Student: What are the sequences?

Tutor: The target is a bacterial archease: MERYRLFDHTADVGMELFGKSKQELFSNAAAALTDIIFGGPGKDGGVIYRFEVKSSDIEMLLVEYLSELSYIMQVKRLVPARFTIEFTGENHLACNVSGEKFDPSVHGYQTEVKTVTYHKLIVERNSDGSYYARVILDV

The starting antibody Fv is: VH: EVQLQQSGGELAKPGASVKMSCKSSGYTFTSYEMHWAKQAAGAGLEWIGYILPGGSSTAYNAAFKGKATLAADKSSSTAYMAAAALTSEDSAVYYCARGDIYGLEYWGQGTTLTVSS VL: DVLMTQAPLTLPVSLGDQASISCRSSQALLYGNSNSYVEWYLQKPGQSPALLIYKTSNRASGVPDRFSGSGSGTDFTLKISRVEAEDLGVYYCFQDLQPIFTFGGGTKLEIK

Predicted structure:
């Protein structure tokens, strides 16, 4: 099953995201962001960051979640290998991300992501209970 | 409870090197950043850098690159900062602090370094 | 480097007063959904620094609700609604968005 699909949007990059559940949707969102920034996952190097996000609705939750991951990847220089996501309320999650420190001799840095935007942002639940989302990144 | 216990004060001569320690307990040492900061007498705080003990990777303030070296020993849950080619300008209190994306929540008590003139 | 400029350098107050400390960055500190990674620390006399505020406006665990943080872009503020004797010391802002990470120069809160 396709987890995500990347597309160009003017000078920016978009993500279409698919999941059988909210947890799978958010996991696939994190994988898509990692692919955009680094071209793929890192290895488990024993580095772990943790965060929580609370928001007013699922669209805002997704944007704040991706924004925190973007900070961890680009400012803290983590190349993620694994994500553990727990929903602790309707629009509240906790995330552990593990991986390895970015090393330019080993890893690529393909795309700088400046902002996870609200432009054409949507999260939809399909009639079969599955999820679709669309997110545009300012690069 | 989270504790950071720093090594005792140091007196050094110009040109010498020093290595100070920060022993942690009450959390998983390899899962958090360990930051270091300098505070010269009568001065503010200056960020030196951090180490990620899980991967032994580091980030430095450019002003301290070549002056300070950060290291970690996972088996003893201890972080180290070494400083080389000491001058009187290196006289300061040095703090370790555990960090994550929410800032520097736990601080050691500080290690005073005095470099004689 | 991002310069963090605090004002005032010294803030004399009477107990029970409201206090306001500013921190201005030399570059906009905007990430994702506006602001994010500015912290405030208090260093009481003879003590290590202690975290008060993270991500601009969130109080750290155990910090009294008389402390509040706000700001966006280049301008950040710490407010104390009613100063108590235990609040005296030096306040530092810190940014951990733009490497190299930087502290402000400090603001000493003292009794008039």
């Amino acid at each position: 099953m396709e987890r995500y699909r990347l597309f160009d949007h003017t000078a920016d990059v978009g993500m279409e995201l698919f999941g059988k559940s909210k947890q799978e949707l958010f996991s696939n969102a994190a994988a898509a962001l990692t692919d955009i920034i680094f071209g793929g996952p890192g290895k488990d190097g024993g580095v772990i960051y943790r965060f929580e996000v609370k928001s007013s609705d699922i669209e805002m939750l997704l944007v704040e979640y991706l924004s925190e991951l973007s900070y961890i990847m680009q400012v803290k220089r983590l190349v993620p290998a694994r994500f553990t996501i727990e929903f602790t309320g309707e629009n509240h999650l906790a995330c552990n991300v593990s991986g390895e420190k970015f090393d330019p001799s080993v890893h690529g840095y393909q795309t700088e992501v400046k902002t996870v935007t609200y432009h054409k942002l949507i999260v939809e639940r399909n009639s079969d209970g599955s999820y679709y989302a669309r997110v545009i990144l300012d690069v | 409870e989270v504790q950071l216990q720093q090594s005792g004060g140091e007196l050094a001569k110009p040109g010498a090197s020093v290595k100070m320690s920060c022993k942690s307990s009450g959390y998983t040492f390899t899962s958090y950043e360990m930051h270091w900061a300098k505070q010269a007498a009568g001065a503010g705080l200056e960020w030196i850098g951090y180490i990620l003990p899980g991967g032994s990777s580091t980030a430095y303030n450019a002003a301290f690159k070549g002056k300070a070296t950060l290291a970690a020993d996972k088996s003893s849950s201890t972080a180290y900062m070494a400083a080389a080619a000491l001058t009187s300008e290196d006289s300061a209190v040095y703090y370790c602090a555990r960090g994550d994306i929410y800032g520097l929540e736990y601080w050691g008590q500080g290690t005073t370094l005095t470099v004689s003139s | 480097d991002v310069l963090m400029t605090q004002a005032p350098l010294t803030l004399p107050v009477s107990l029970g007063d409201q206090a306001s400390i500013s921190c201005r960055s030399s570059q906009a500190l905007l990430y994702g959904n506006s602001n994010s990674y500015v912290e405030w620390y208090l260093q009481k006399p003879g003590q290590s620094p202690a975290l008060l505020i993270y991500k601009t406006s969130n109080r750290a665990s155990g910090v009294p609700d008389r402390f509040s943080g706000s700001g966006s872009g280049t301008d950040f503020t710490l407010k104390i609604s009613r100063v108590e004797a235990e609040d005296l010391g030096v306040y530092y802002c810190f940014q951990d968005l733009q490497p190299i990470f930087t502290f402000g120069g400090g603001t000493k809160l003292e009794i008039k």

Student: Where is the site?

Tutor: It spans the target's helical face from Val63 to Lys76, a strand around Tyr49, and loops bearing Val47, Arg77, Lys101 and Tyr118. Binder residues carry H: or L: for the heavy or light chain, and target residues have no prefix. Numbering runs sequentially along each chain. All structures and binding outcomes here are computer predictions, not measurements.

Student: Each round mutates the best design so far, the parent. What do H:Glu33Ala and H:Ser56Thr do?

Tutor: They are expected to reduce affinity sharply. H:Glu33, in CDR-H1, hydrogen-bonds to Tyr49 and forms a salt bridge with Lys76, while H:Ser56 has no stable contact. The variant cannot be placed reliably, so losing the acid is only a plausible cause.

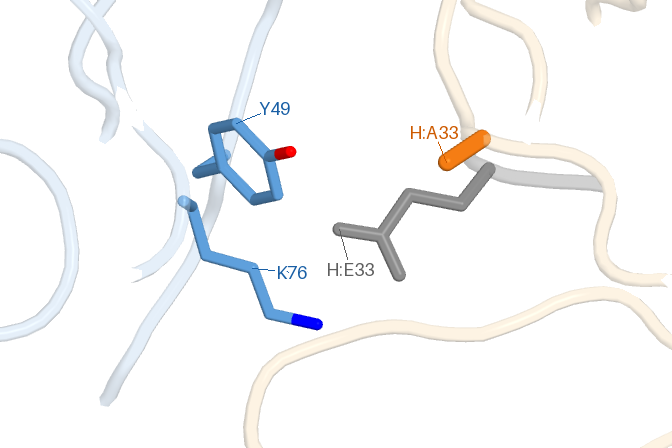
H:Glu33Ala overlaid on the parent's pose near Tyr49 and Lys76, with the old side chain gray, the new one orange and target residues blue. Dashes in these pictures mark polar contacts in a single prediction; some don't hold up in repeat predictions, and the text doesn't count them.

Student: And L:Lys55Val with L:Asp96Asn?

Tutor: Predicted binding is reduced. Valine in CDR-L2 gives up the lysine's salt bridge to Glu68, whereas asparagine in CDR-L3 keeps the backbone hydrogen bond to Tyr71. The lost charge pair may be responsible, though both mutations remove a charge.

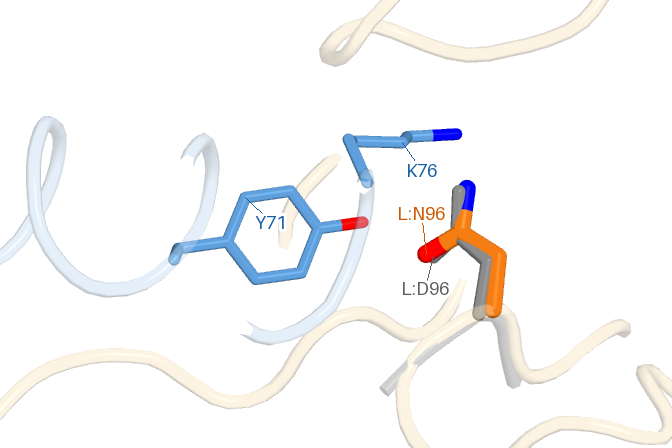
L:Asp96Asn with Tyr71 and Lys76.

Student: What about H:Glu33Gln and L:Tyr37Asn?

Tutor: That pair underperforms badly in silico. Glutamine cannot form the salt bridge to Lys76, and asparagine removes a CDR-L1 tyrosine that hydrogen-bonds to Glu68 and rests against Tyr71. Either could matter, and the pose is too uncertain to show new contacts.

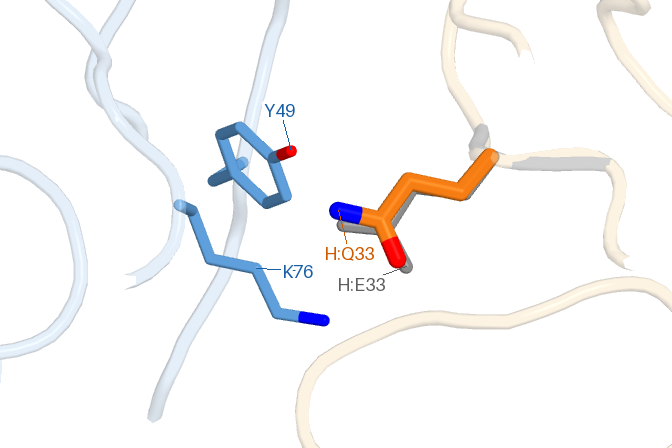
H:Glu33Gln overlaid on the parent's pose, with Tyr49 and Lys76.

Student: How do H:Tyr32Leu and H:Tyr50Phe fare?

Tutor: The variant is inferior by the score. H:Tyr32 lies against Arg50, but leucine meets Tyr49 instead. In CDR-H2, phenylalanine lacks the hydroxyl for the hydrogen bond to Lys101 and only grazes it. H:Tyr102 also trades a bond to the Glu52 backbone for one to Glu68, so the cause is unclear.

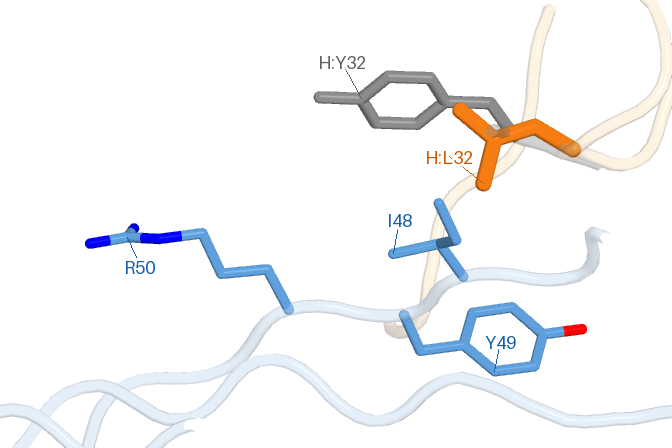
H:Tyr32Leu with Ile48, Tyr49 and Arg50.

Student: What comes of H:Glu33Asp and L:Asn33Tyr?

Tutor: They are predicted to be beneficial, and both enter the parent. The shorter acid leaves Tyr49 and Lys76 to pair with Lys101. The CDR-L1 tyrosine keeps the asparagine's contact with Tyr118 and also reaches Val63, plausibly burying more nonpolar surface.

The pose shifts too. H:Tyr102 engages Glu68 and Tyr71, and the H:Ile101 backbone bonds to Lys76, while heavy-chain contacts with Arg50 and Val47 lapse. Neither mutation can take sole credit.

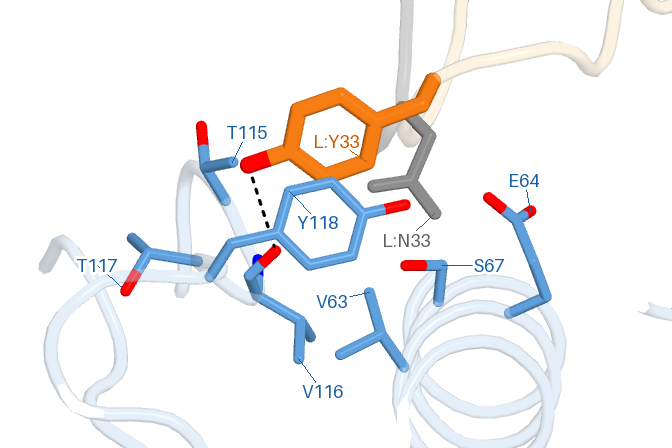
L:Asn33Tyr with Val63, Glu64, Ser67 and Thr115 through Tyr118.

Student: Suppose that parent gets L:Tyr31Gln and L:Asp96Gln?

Tutor: Predicted binding is greatly reduced. L:Tyr31 covers Ser67, Ser70 and Tyr71 and hydrogen-bonds to Ser70 and Gln74, but glutamine merely brushes the surface. L:Asp96 has a salt bridge to Lys76 in this parent, which becomes a hydrogen bond. The pose moves, and H:Tyr102 loses Glu68 and Tyr71. A flexible amide probably substitutes poorly for a ring against this helix.

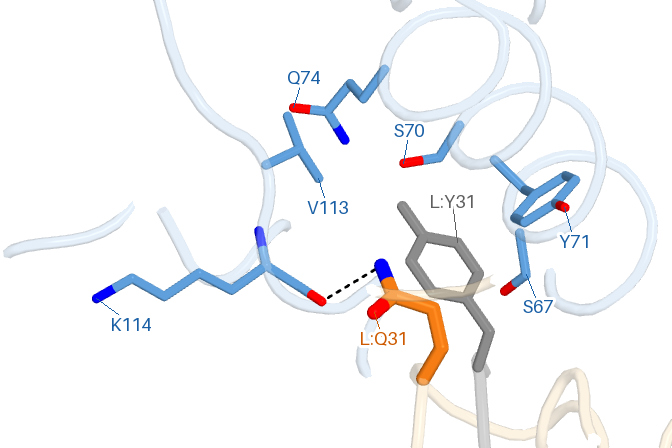
L:Tyr31Gln with Ser67, Ser70, Tyr71, Gln74, Val113 and Lys114.

Student: And L:Tyr31Trp with L:Tyr37Arg?

Tutor: This variant is far inferior by the score. Tryptophan still lies on Ser70 and Tyr71, and arginine turns the hydrogen bond with Glu68 into a salt bridge. Yet the pose shifts, separating H:Ile101 from Tyr49 and Lys76, and H:Tyr102 from Glu68. The bigger ring or the longer side chain may fit locally at the heavy chain's expense.

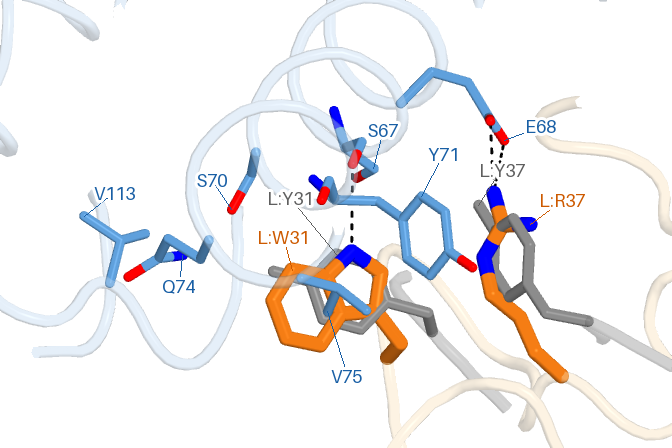
L:Tyr31Trp and L:Tyr37Arg with Ser67, Glu68, Ser70, Tyr71, Gln74, Val75 and Val113.

Student: What happens with H:Tyr50Val and L:Leu97Phe?

Tutor: They are predicted to be strongly deleterious. Valine loses the tyrosine's faint contact with Arg77. In CDR-L3, leucine sits against Tyr71, whereas phenylalanine only skims Tyr71 and Val75. H:Tyr102 loses Tyr71 as well, suggesting a poorer fit around that ring.

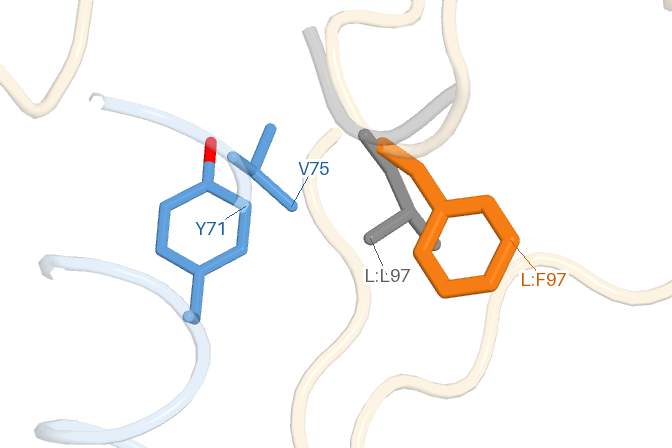
L:Leu97Phe with Tyr71 and Val75.

Student: How about H:Tyr50Ile and H:Ser56Asn?

Tutor: The pair underperforms by a wide margin in silico. Isoleucine does not reach Arg77, and asparagine drops the hydrogen bond H:Ser56 makes to Asp103 in this parent. L:Tyr31 and L:Tyr37 also lose some helix contact. These modest changes don't fully explain so large a fall.

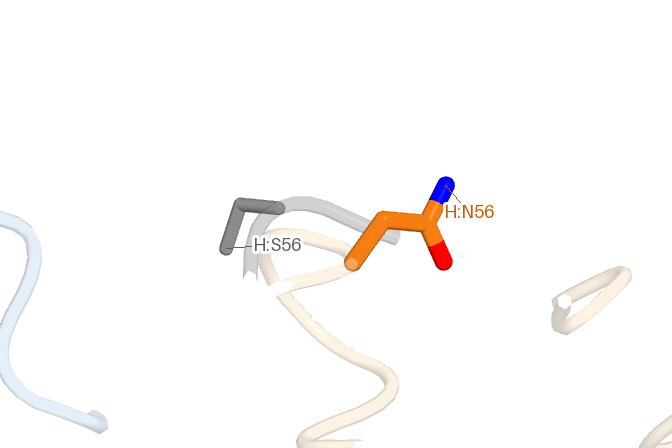
H:Ser56Asn with the parent overlaid on the new pose and no target residue close enough to draw.

Student: What do H:Ser31Asn and H:Ile101Leu give?

Tutor: They are expected to enhance affinity, so both are carried forward. Asparagine in CDR-H1 moves a hydrogen bond from the backbone of Gly45 to that of Gly46. Leucine in CDR-H3 preserves the contacts with Tyr49 and Ile72 and the backbone bond to Lys76, which the H:Asp100 backbone now also engages. Different branching may let the loop settle better, but either mutation could contribute.

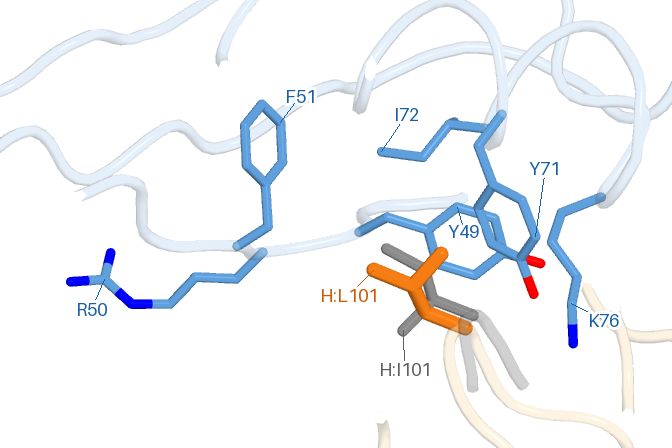
H:Ile101Leu with Tyr49, Arg50, Phe51, Tyr71, Ile72 and Lys76.

Student: And H:Leu52Phe together with L:Tyr31Phe?

Tutor: Predicted binding is improved, making this the new parent. H:Leu52 only skirts the target, while phenylalanine settles against Val47 and Lys101. Arg77 gains a salt bridge with H:Asp33 and contact with H:Tyr50. L:Phe31 gives up the hydrogen bonds to Ser70 and Gln74 but lies along Ser67, Ser70 and Tyr71. Given the glutamine and tryptophan variants, ring size seems more important there than the hydroxyl.

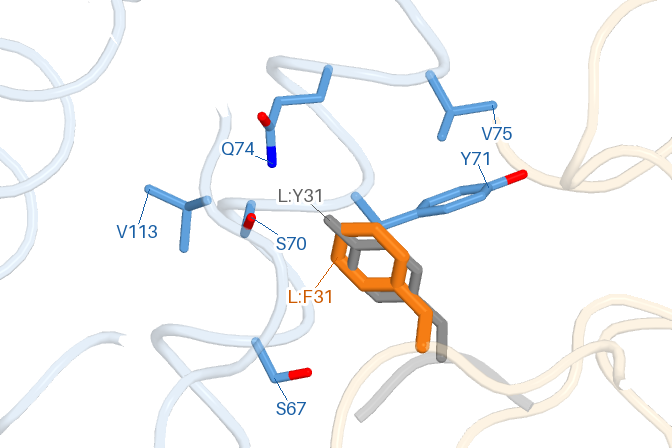
L:Tyr31Phe with Ser67, Ser70, Tyr71, Gln74, Val75 and Val113.

Student: What is the effect of H:Ser57Gln and H:Leu101Asp?

Tutor: A large loss of affinity is expected. Glutamine replaces a marginal contact with Arg77 by a hydrogen bond to the Phe102 backbone. Aspartate still touches Tyr49 but loses Ile72 and the backbone bond to Lys76. Putting a charge on that nonpolar patch is probably costly.

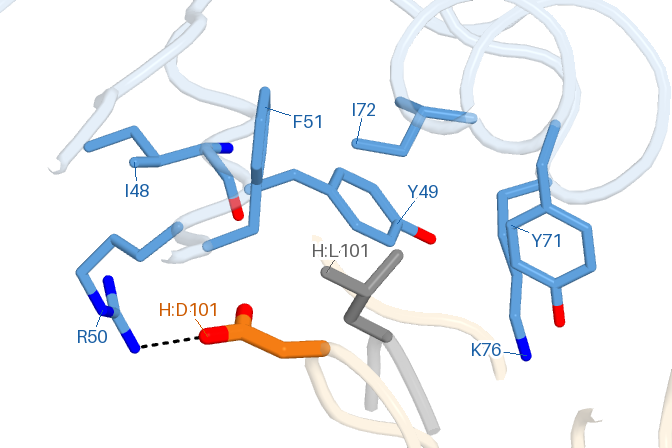
H:Leu101Asp with Ile48 through Phe51, Tyr71, Ile72 and Lys76.

Student: What about H:Gly55Leu and L:Ser34Gly?

Tutor: They are predicted to be about neutral, and the parent stays. Leucine in CDR-H2 reaches Lys101 and Asp103, where glycine has no lasting contact, while CDR-L1 loses the serine's hydrogen bond to Glu64. The effects may cancel, or both may be small.

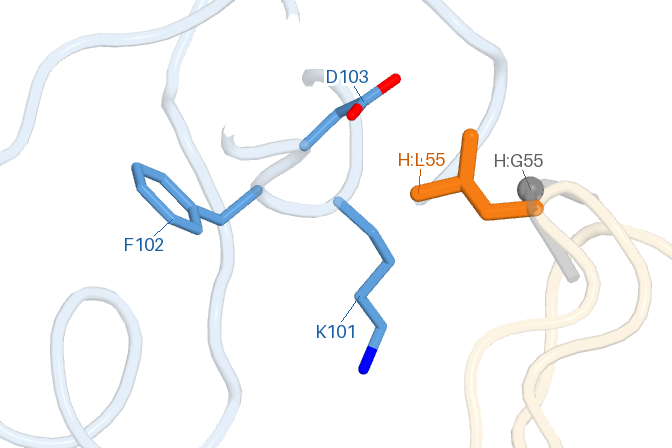
H:Gly55Leu with Lys101, Phe102 and Asp103.

Student: And H:Phe52Ala with H:Leu101Trp?

Tutor: That combination is predicted to be severely deleterious. Alanine abandons Val47 and Lys101. Tryptophan retains Ile72 but loses Tyr49 and the bond to Lys76, while H:Asn31 lets go of Gly46 and H:Tyr102 loses its bond to Glu68. One side chain is probably too small and the other too bulky.

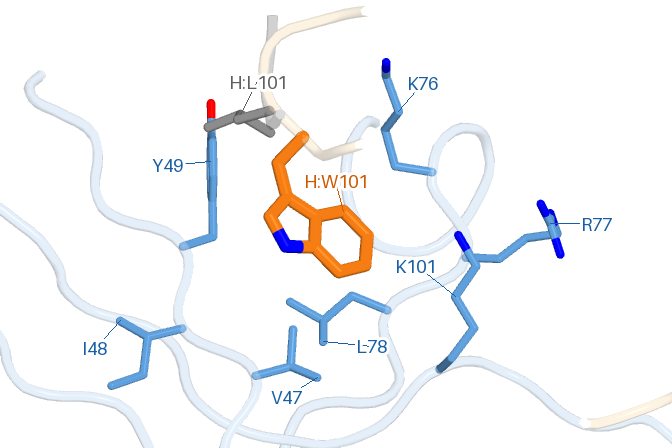
H:Leu101Trp with Val47, Ile48, Tyr49, Lys76, Arg77, Leu78 and Lys101.

Student: Which design is best overall?

Tutor: The one carrying H:Ser31Asn, H:Glu33Asp, H:Leu52Phe, H:Ile101Leu, L:Tyr31Phe and L:Asn33Tyr. It far outperforms the start in silico, with a confidently modelled interface: VH: EVQLQQSGGELAKPGASVKMSCKSSGYTFTNYDMHWAKQAAGAGLEWIGYIFPGGSSTAYNAAFKGKATLAADKSSSTAYMAAAALTSEDSAVYYCARGDLYGLEYWGQGTTLTVSS VL: DVLMTQAPLTLPVSLGDQASISCRSSQALLFGYSNSYVEWYLQKPGQSPALLIYKTSNRASGVPDRFSGSGSGTDFTLKISRVEAEDLGVYYCFQDLQPIFTFGGGTKLEIK

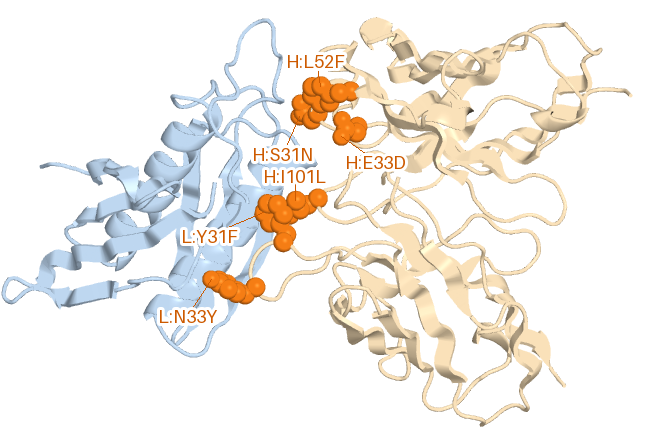
The whole final complex, with the target pale blue, the binder pale orange and side chains that differ from the start as orange spheres.

Student: So what does this target want from a binder?

Tutor: The predictions favor close packing around Tyr71, from L:Phe31, L:Tyr37, L:Leu97 and H:Tyr102. They favor a medium-sized aliphatic residue at H:101 against Tyr49 and Ile72, and aromatic rings at H:52 for Val47 and Lys101 and at L:33 for Val63 and Tyr118.

They also favor complementary charges: H:Asp33 facing Arg77 and Lys101, L:Asp96 facing Lys76, and L:Lys55 facing Glu68. Tyrosines at L:37 and H:102 add hydrogen bonds to Glu68, as H:Tyr50 does to Arg77 and H:Asn31 to the Gly46 backbone.

The predictions argue against neutralizing those charges, replacing H:Tyr50, L:Tyr37 or L:Leu97, shrinking H:52, or putting glutamine at L:31, aspartate at H:101 or tryptophan at either. Since the mutations come in pairs, each single-position preference remains an inference.